# Minibinder design against a biotin/lipoyl attachment domain-containing protein

The target is a biotin/lipoyl attachment domain-containing protein from Bacteroidota.

Target sequence: MYEIKFSQSEKEYRLSTKDGSIFIDDKQVDWDISKTDQQSFHIIYNDQTFNAHLVEIDYESKTFKLQLNGKIIELELKDKMDLLLEEMGISDLDQNQMNDVKAPMPGLIIDIMVSPGDEVKKGDPLLILEAMKMENVIKAAGDGTIAEIKAKKGDSVEKNQLIIQF

Starting binder sequence: GGDDDDDEEEDELEEQLIELARELMEELGPLFRAIAEMERRARTGRARRRIARLEEEAEELEQQLIMIVILIVIRRAIRAAR

Predicted structure:
């Protein structure tokens, strides 16, 4: 019997982007990249030349298709947990976990962008809450169907007040 | 052994680059959908200018995503050639 060990990354890289450059641990990636067209790039990296053409981005399936030096490459961007659950055959079960939406802080509901019966996906905007003189977009934490909305545009809500039920 | 440690560190960097790219995709997809909805509802020049600024910000994030993905793919291509 083997225990399944999650990959425990002991090294965290500091990753950032600025002005068309990528930084790893505050060091700029040593490449020359230039845009030759809206979807085309010319890259020099490690004394090698690459021509990349963006073919497609699919935000729903999290896939990226590009042509690199004439070769079509497809990249699927799933997290480690998604990949592990797929190997165990249980990935579809996690997509149905939705928690009711409660106000994270006191505020004013500026807008509610969903209605009962709407199907939403993780990251979809549900409502806008004004708190601390800032508009906060509250997003779906997972996939689900809206069962009930217990607040209206213009309502003042308190911390932990129930707004949306799934 | 010890020679496998260097491969694991490069795999960890690639995994973290993939995680960053995925987080950007998770923000950008809904953001582009929200912008499209706002465009359908816009009635004023002020609303359209606000939407244009959001679209510009979304496009900047998309460029960052594209660059990260290109880096991942190029690094894989170089490793495969070794």
């Amino acid at each position: 019997m083997y225990e399944i060990k999650f990959s425990q990354s002991e090294k965290e890289y500091r990753l950032s982007t600025k002005d068309g450059s990528i930084f790893i641990d505050d060091k700029q990636v040593d490449w020359d990249i230039s845009k030759t067209d809206q979807q085309s790039f010319h890259i020099i990296y490690n004394d090698q030349t690459f021509n990349a053409h963006l073919v497609e981005i699919d935000y729903e399936s999290k896939t990226f298709k590009l042509q690199l030096n004439g070769k079509i490459i497809e990249l699927e961007l799933k997290d480690k947990m998604d990949l592990l659950l797929e190997e165990m055959g249980i990935s579809d079960l996690d997509q149905n976990q939705m928690n009711d939406v409660k106000a994270p802080m006191p505020g004013l509901i500026i807008d509610i962008m969903v209605s009962p019966g709407d199907e939403v996906k993780k990251g979809d905007p549900l409502l806008i809450l004004e708190a601390m003189k800032m508009e906060n977009v509250i997003k779906a934490a997972g996939d689900g169907t809206i069962a009930e909305i217990k607040a209206k545009k213009g309502d003042s809500v308190e911390k932990n007040q129930l707004i949306i039920q799934f | 052994g010890g020679d496998d440690d260097d491969d694991e560190e490069e795999d960890e960097l690639e995994e973290q680059l993939i995680e960053l790219a995925r987080e950007l995709m998770e923000e950008l997809g809904p953001l582009f959908r929200a912008i499209a909805e706002m465009e359908r509802r816009a009635r004023t020049g002020r609303a359209r200018r606000r939407i244009a600024r959001l679209e510009e910000e979304a496009e900047e994030l998309e460029q960052q995503l594209i660059m990260i993905v290109i880096l991942i793919v190029i690094r894989r291509a170089i490793r495969a050639a070794r």

All structures and binding outcomes described here come from computation, not from experiment.

## Helix 1 and the surfaces around target K80 and Y13

Trial 1 makes the binder replacements E15W, L28V and G29D, which together are predicted to strengthen binding. W15 gives up a salt bridge to target K80 but lies against both K80 and L83. V28 stays on target Y59, and D29 rests against that ring, which glycine only grazed. The added packing may outweigh the lost charge pair. All three replacements enter the parent sequence, the best design so far.

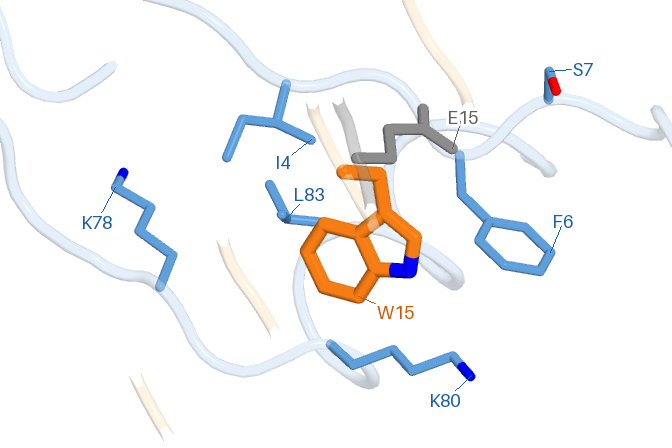
E15W near target K80 and L83, with the old side chain in gray, the new one in orange and target residues in blue. In every panel, a dashed line is a polar contact in that particular model; the text goes by what most predictions agree on, which may be fewer bonds.

Trial 2 introduces M25F, L71I and R75I, and it underperforms the parent sequence by a wide margin in silico. F25 adds target L77, but I71 trades target V29 and Y45 for I33, and I75 has no stable partner. The binder shifts, pulling its L13 off target Y13 and I24. Extra bulk at 25 or β-branching at 71 may spoil how the helices sit.

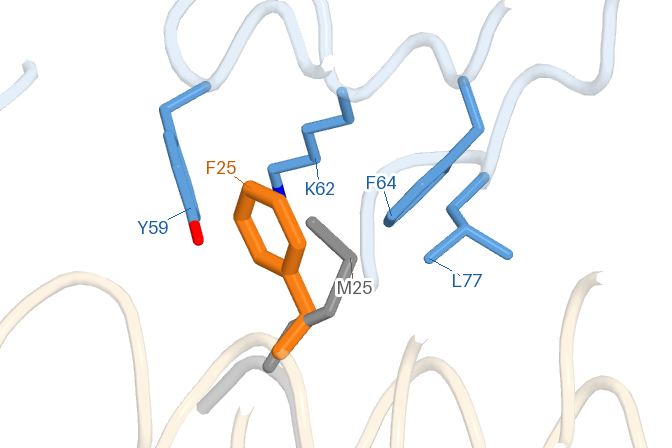
M25F among target Y59, K62, F64 and L77, with the old binder overlaid on the new pose.

In trial 3, with L13Q, L17V and R75P, predicted binding is much weaker. Polar Q13 loses leucine's contacts with target Y13 and I24, the shorter V17 no longer reaches target L15, and the binder moves. Lost hydrophobic packing is a plausible cause, though proline could also distort helix 2.

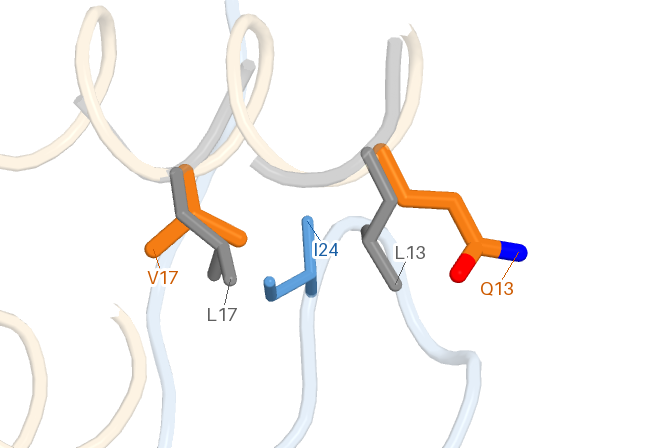
L13Q and L17V near target I24, with the old binder overlaid on the new pose.

## Helix 2 and the target's hydrophobic strands

Trial 4 combines R22Q, E62L and V73F, a set strongly disfavored by the calculation. Q22 keeps the hydrogen bond to the backbone of target L77 but leaves K62 and D79. L62 cannot make glutamate's hydrogen bond to target Y59. F73 reaches beyond target I73 to L66, E74 and L75, so its wider contact apparently fails to offset the polar losses, or itself crowds the interface.

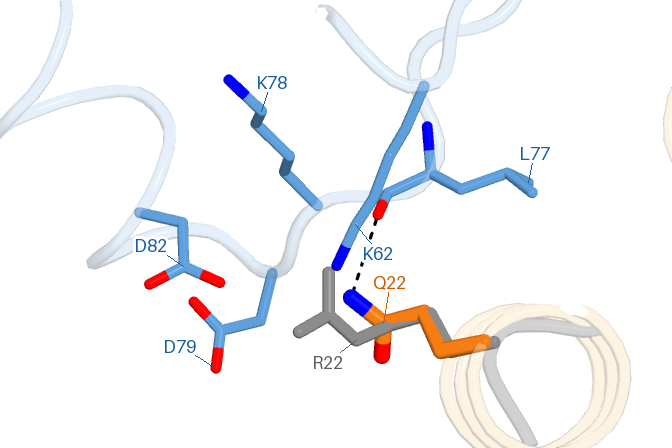
R22Q beside target K62, L77 and D79, with the old binder overlaid on the new pose.

Trial 5 tests Q16Y, Q64E and I74M, leaving predicted binding about the same. Y16 loses hydrogen bonds to the backbone of target K11 and Y13 but lies against the rings of F6 and Y13, perhaps in compensation. E64 preserves the hydrogen bond to target T17, while flexible M74 keeps isoleucine's partners and adds target W31. The parent sequence is retained.

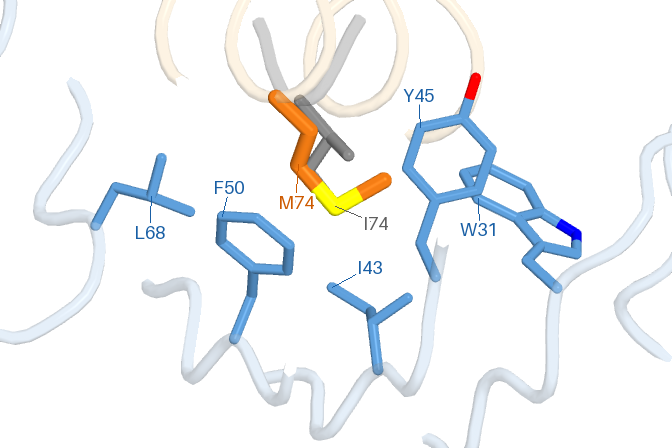
I74M among target W31, I43, Y45, F50 and L68.

Trial 6 introduces W15R, M25V and L71F, and it outperforms the parent sequence in silico. F71 keeps target V29, W31 and Y45 and extends to I22 and I24, suggesting that a ring fills this hydrophobic patch more fully. V25 holds target K62 and F64 but loses Y59, and R15 sits near the like charge of target K80. F71 is thus the likeliest contributor, although it is not tested alone. All three are carried forward.

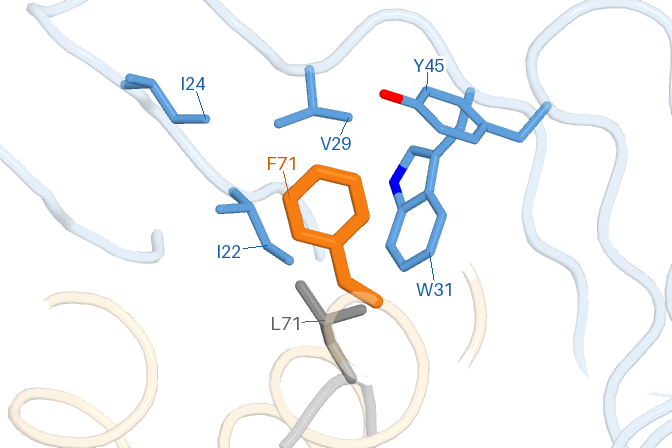
L71F among target I22, I24, V29, W31 and Y45.

Trial 7, with E37W, M67R and V73L, is computed to be roughly neutral. R67 keeps target G20 and gains I33, giving up methionine's contacts with T17, S21, I22 and W31. L73 adds target L66, which may compensate, and W37 only brushes target K133. None is kept.

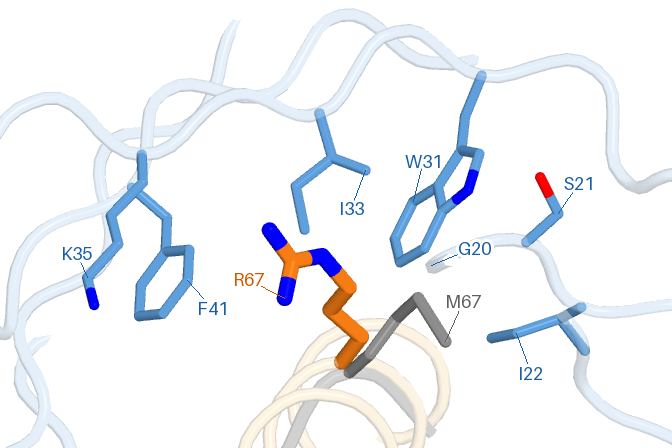
M67R near target G20, I22, W31 and I33.

Trial 8 pairs E37W and M67R with I66T, and predicted binding is again essentially unchanged. R67 behaves as before, while W37 now meets target D111 and M113. The smaller T66 retains target F41 and L54 but loses I57. Binder position 67 seems to tolerate arginine, possibly because it is long and flexible like methionine. The parent sequence stands.

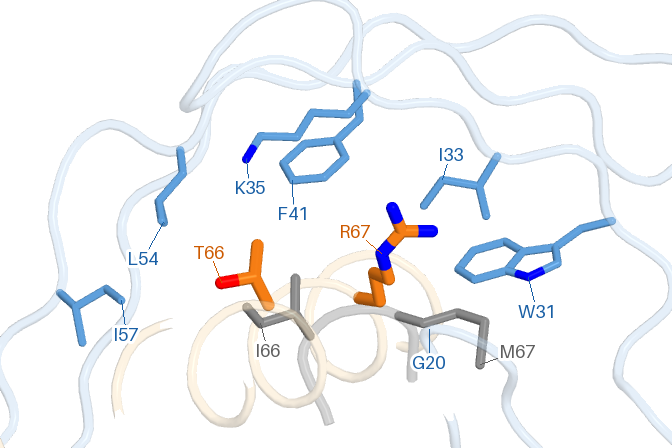
M67R and I66T with target G20, I33, F41, L54 and I57.

## The surface around target T17

Trial 9 makes E9K, L13N and Q64L, which are predicted to weaken binding. K9 lacks the earlier backbone hydrogen bond to target Y13, and N13 loses target Y13 and I24. The binder repositions, and its Q16 also loses its bonds to the target backbone. L64 exchanges the hydrogen bond to target T17 for nonpolar contact with L15, T17 and I22, seemingly too little to make up for a loosened helix 1.

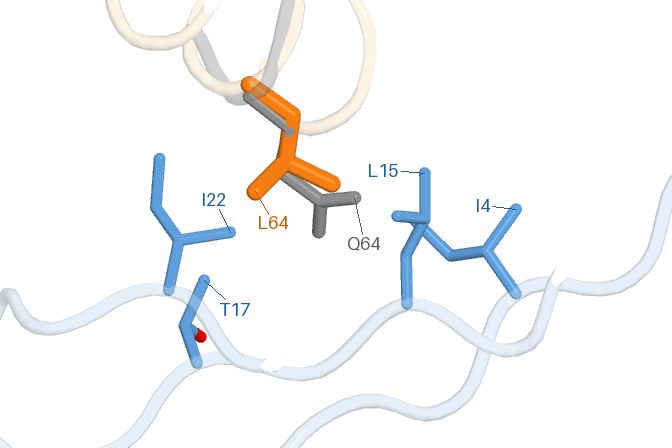
Q64L near target L15, T17 and I22, with the old binder overlaid on the new pose.

Trial 10 brings in E8H, A21F and M67L, and the calculation disfavors it. H8 hardly reaches target E10, and F21 adds target F64 to L77. L67 keeps only target G20 and I22. The binder settles differently, with its I18 and R22 losing packing and a hydrogen bond, respectively, to target L77. A ring in place of alanine may wedge helix 1 out of position.

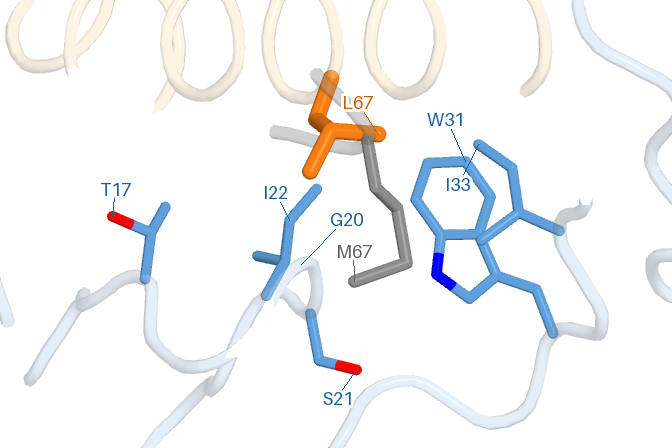
M67L beside target T17, G20, S21, I22 and W31.

With R33F, Q64A and I74L, trial 11 underperforms in silico. F33 forfeits a salt bridge to target D124, though it also removes a like charge near target K121. A64 still touches target T17 but loses the hydrogen bond, and L74 swaps target Y45 for W31. Either the polar losses or the altered shape at 74 could be responsible.

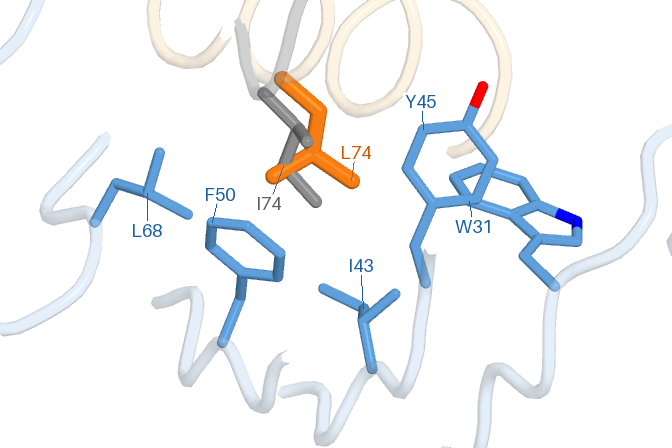
I74L among target W31, I43, Y45, F50 and L68.

## The patches around target F64 and W31

Trial 12 tests L17K, V69F and R75I, a combination computed to be highly unfavorable. No reliable binding arrangement emerges, so new contacts cannot be assigned. In the parent sequence, L17 meets target L15, V69 fits against target F64 and L75, and R75 only skims target Y45. A charge at 17 and a large ring at 69 plausibly disrupt the nonpolar fit.

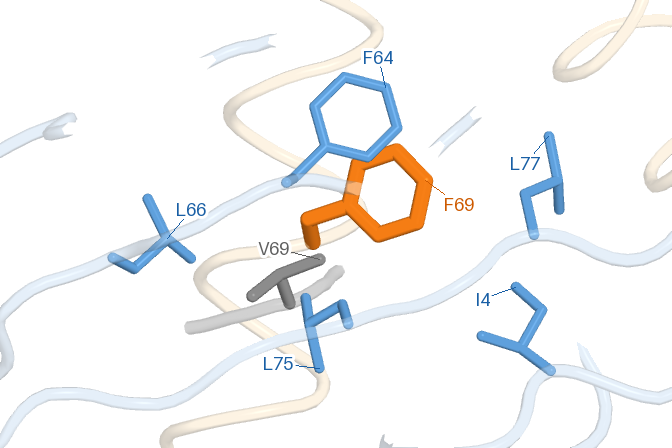
V69F with target F64, L66, L75 and L77.

In trial 13, D5H, R40W and F71Y give weaker predicted binding. Binder positions 5 and 40 have no lasting target contact before or after, and Y71 keeps all of phenylalanine's partners, so the contacts do not explain the result. One possibility is the cost of placing a hydroxyl in a hydrophobic patch.

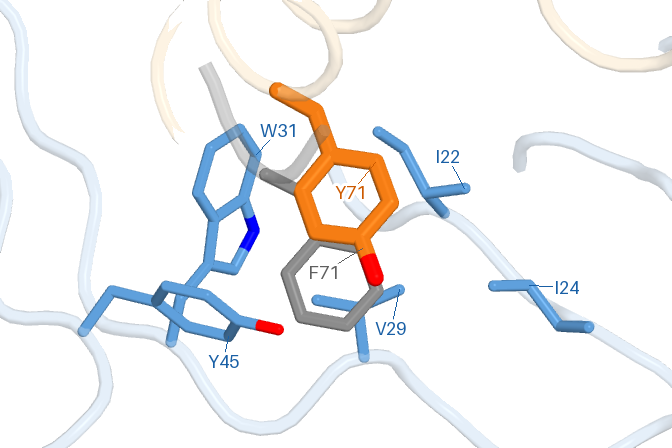
F71Y among target I22, I24, V29, W31 and Y45.

Trial 14 combines L13M, V69T and F71M and is predicted to weaken binding greatly. M13 loses target Y13, and M71 loses target I24 and Y45. T69 remains against target F64 and L75 but brings a polar group to them. The binder shifts, and its Q16 no longer bonds to the target backbone. Poorer packing on both helices probably adds up.

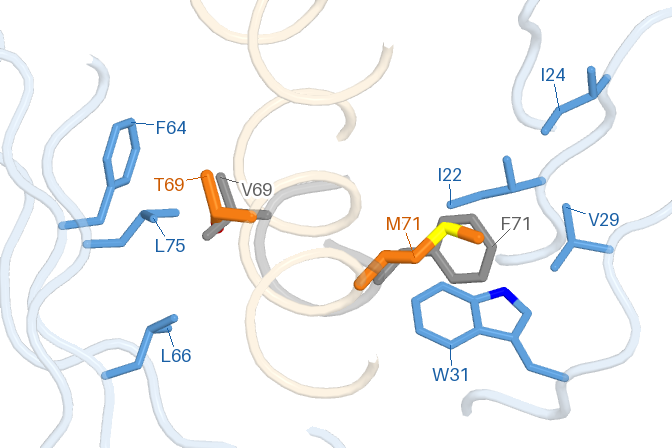
F71M and V69T with target I22, I24, W31, F64 and L75.

Trial 15 introduces E62I, Q63M and F71R, and the calculation strongly disfavors it. The binder cannot be placed with confidence. Isoleucine cannot supply E62's hydrogen bond to target Y59, and arginine would put a charge into F71's hydrophobic site. Both seem likelier causes than replacing Q63, which only grazes target K35 and F41.

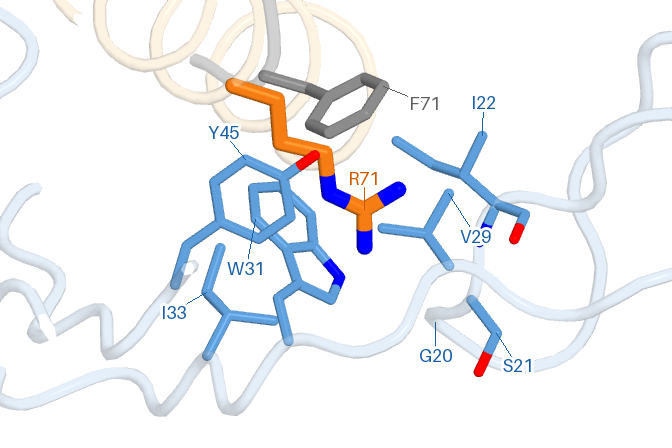
F71R near target I22, V29, W31 and Y45, with the variant overlaid on the parent sequence's pose.

## The whole interface

The best design is that of trial 6, which outperforms the start in silico and has a confidently predicted interface. Relative to the start, it carries E15R, M25V, L28V, G29D and L71F.

Final binder sequence: GGDDDDDEEEDELERQLIELARELVEEVDPLFRAIAEMERRARTGRARRRIARLEEEAEELEQQLIMIVIFIVIRRAIRAAR

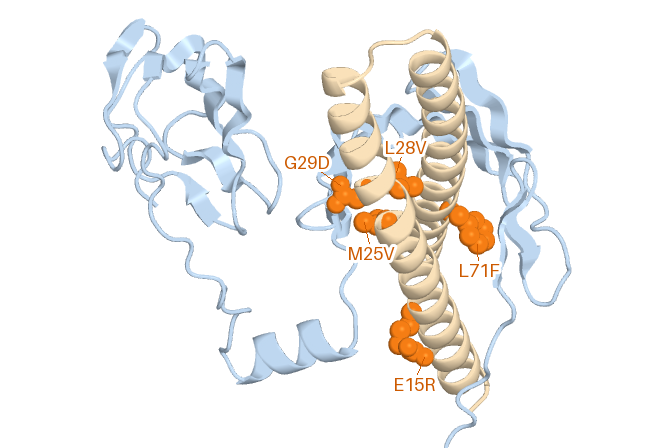
The final complex, with the target in pale blue, the binder in pale orange and side chains that differ from the start as orange spheres.

Because replacements are tested in groups, preferences at single positions are inferences. The predictions favor a hydrophobic face on helix 2, with phenylalanine at 71 against target I22, I24, V29, W31 and Y45, and compact valine at 69 against target F64 and L75. Binder I66, I68, I70, V73, I74 and I78 extend that face. On helix 1, they favor leucines at 13 and 17 and small nonpolar side chains at 21 and 25.

Around this core, the favored design has polar links from binder Q16 and R22 to the target backbone, from binder E62 to target Y59, and from binder Q64 to target T17. Binder positions 15, 16, 66 and 67 appear to allow some variety.

The predictions disfavor designs with polar or charged side chains at binder positions 13, 17, 69 or 71, large rings at 21, 25, 69 or 73, isoleucine or methionine at 71, or side chains unable to hydrogen-bond at 62 or 64.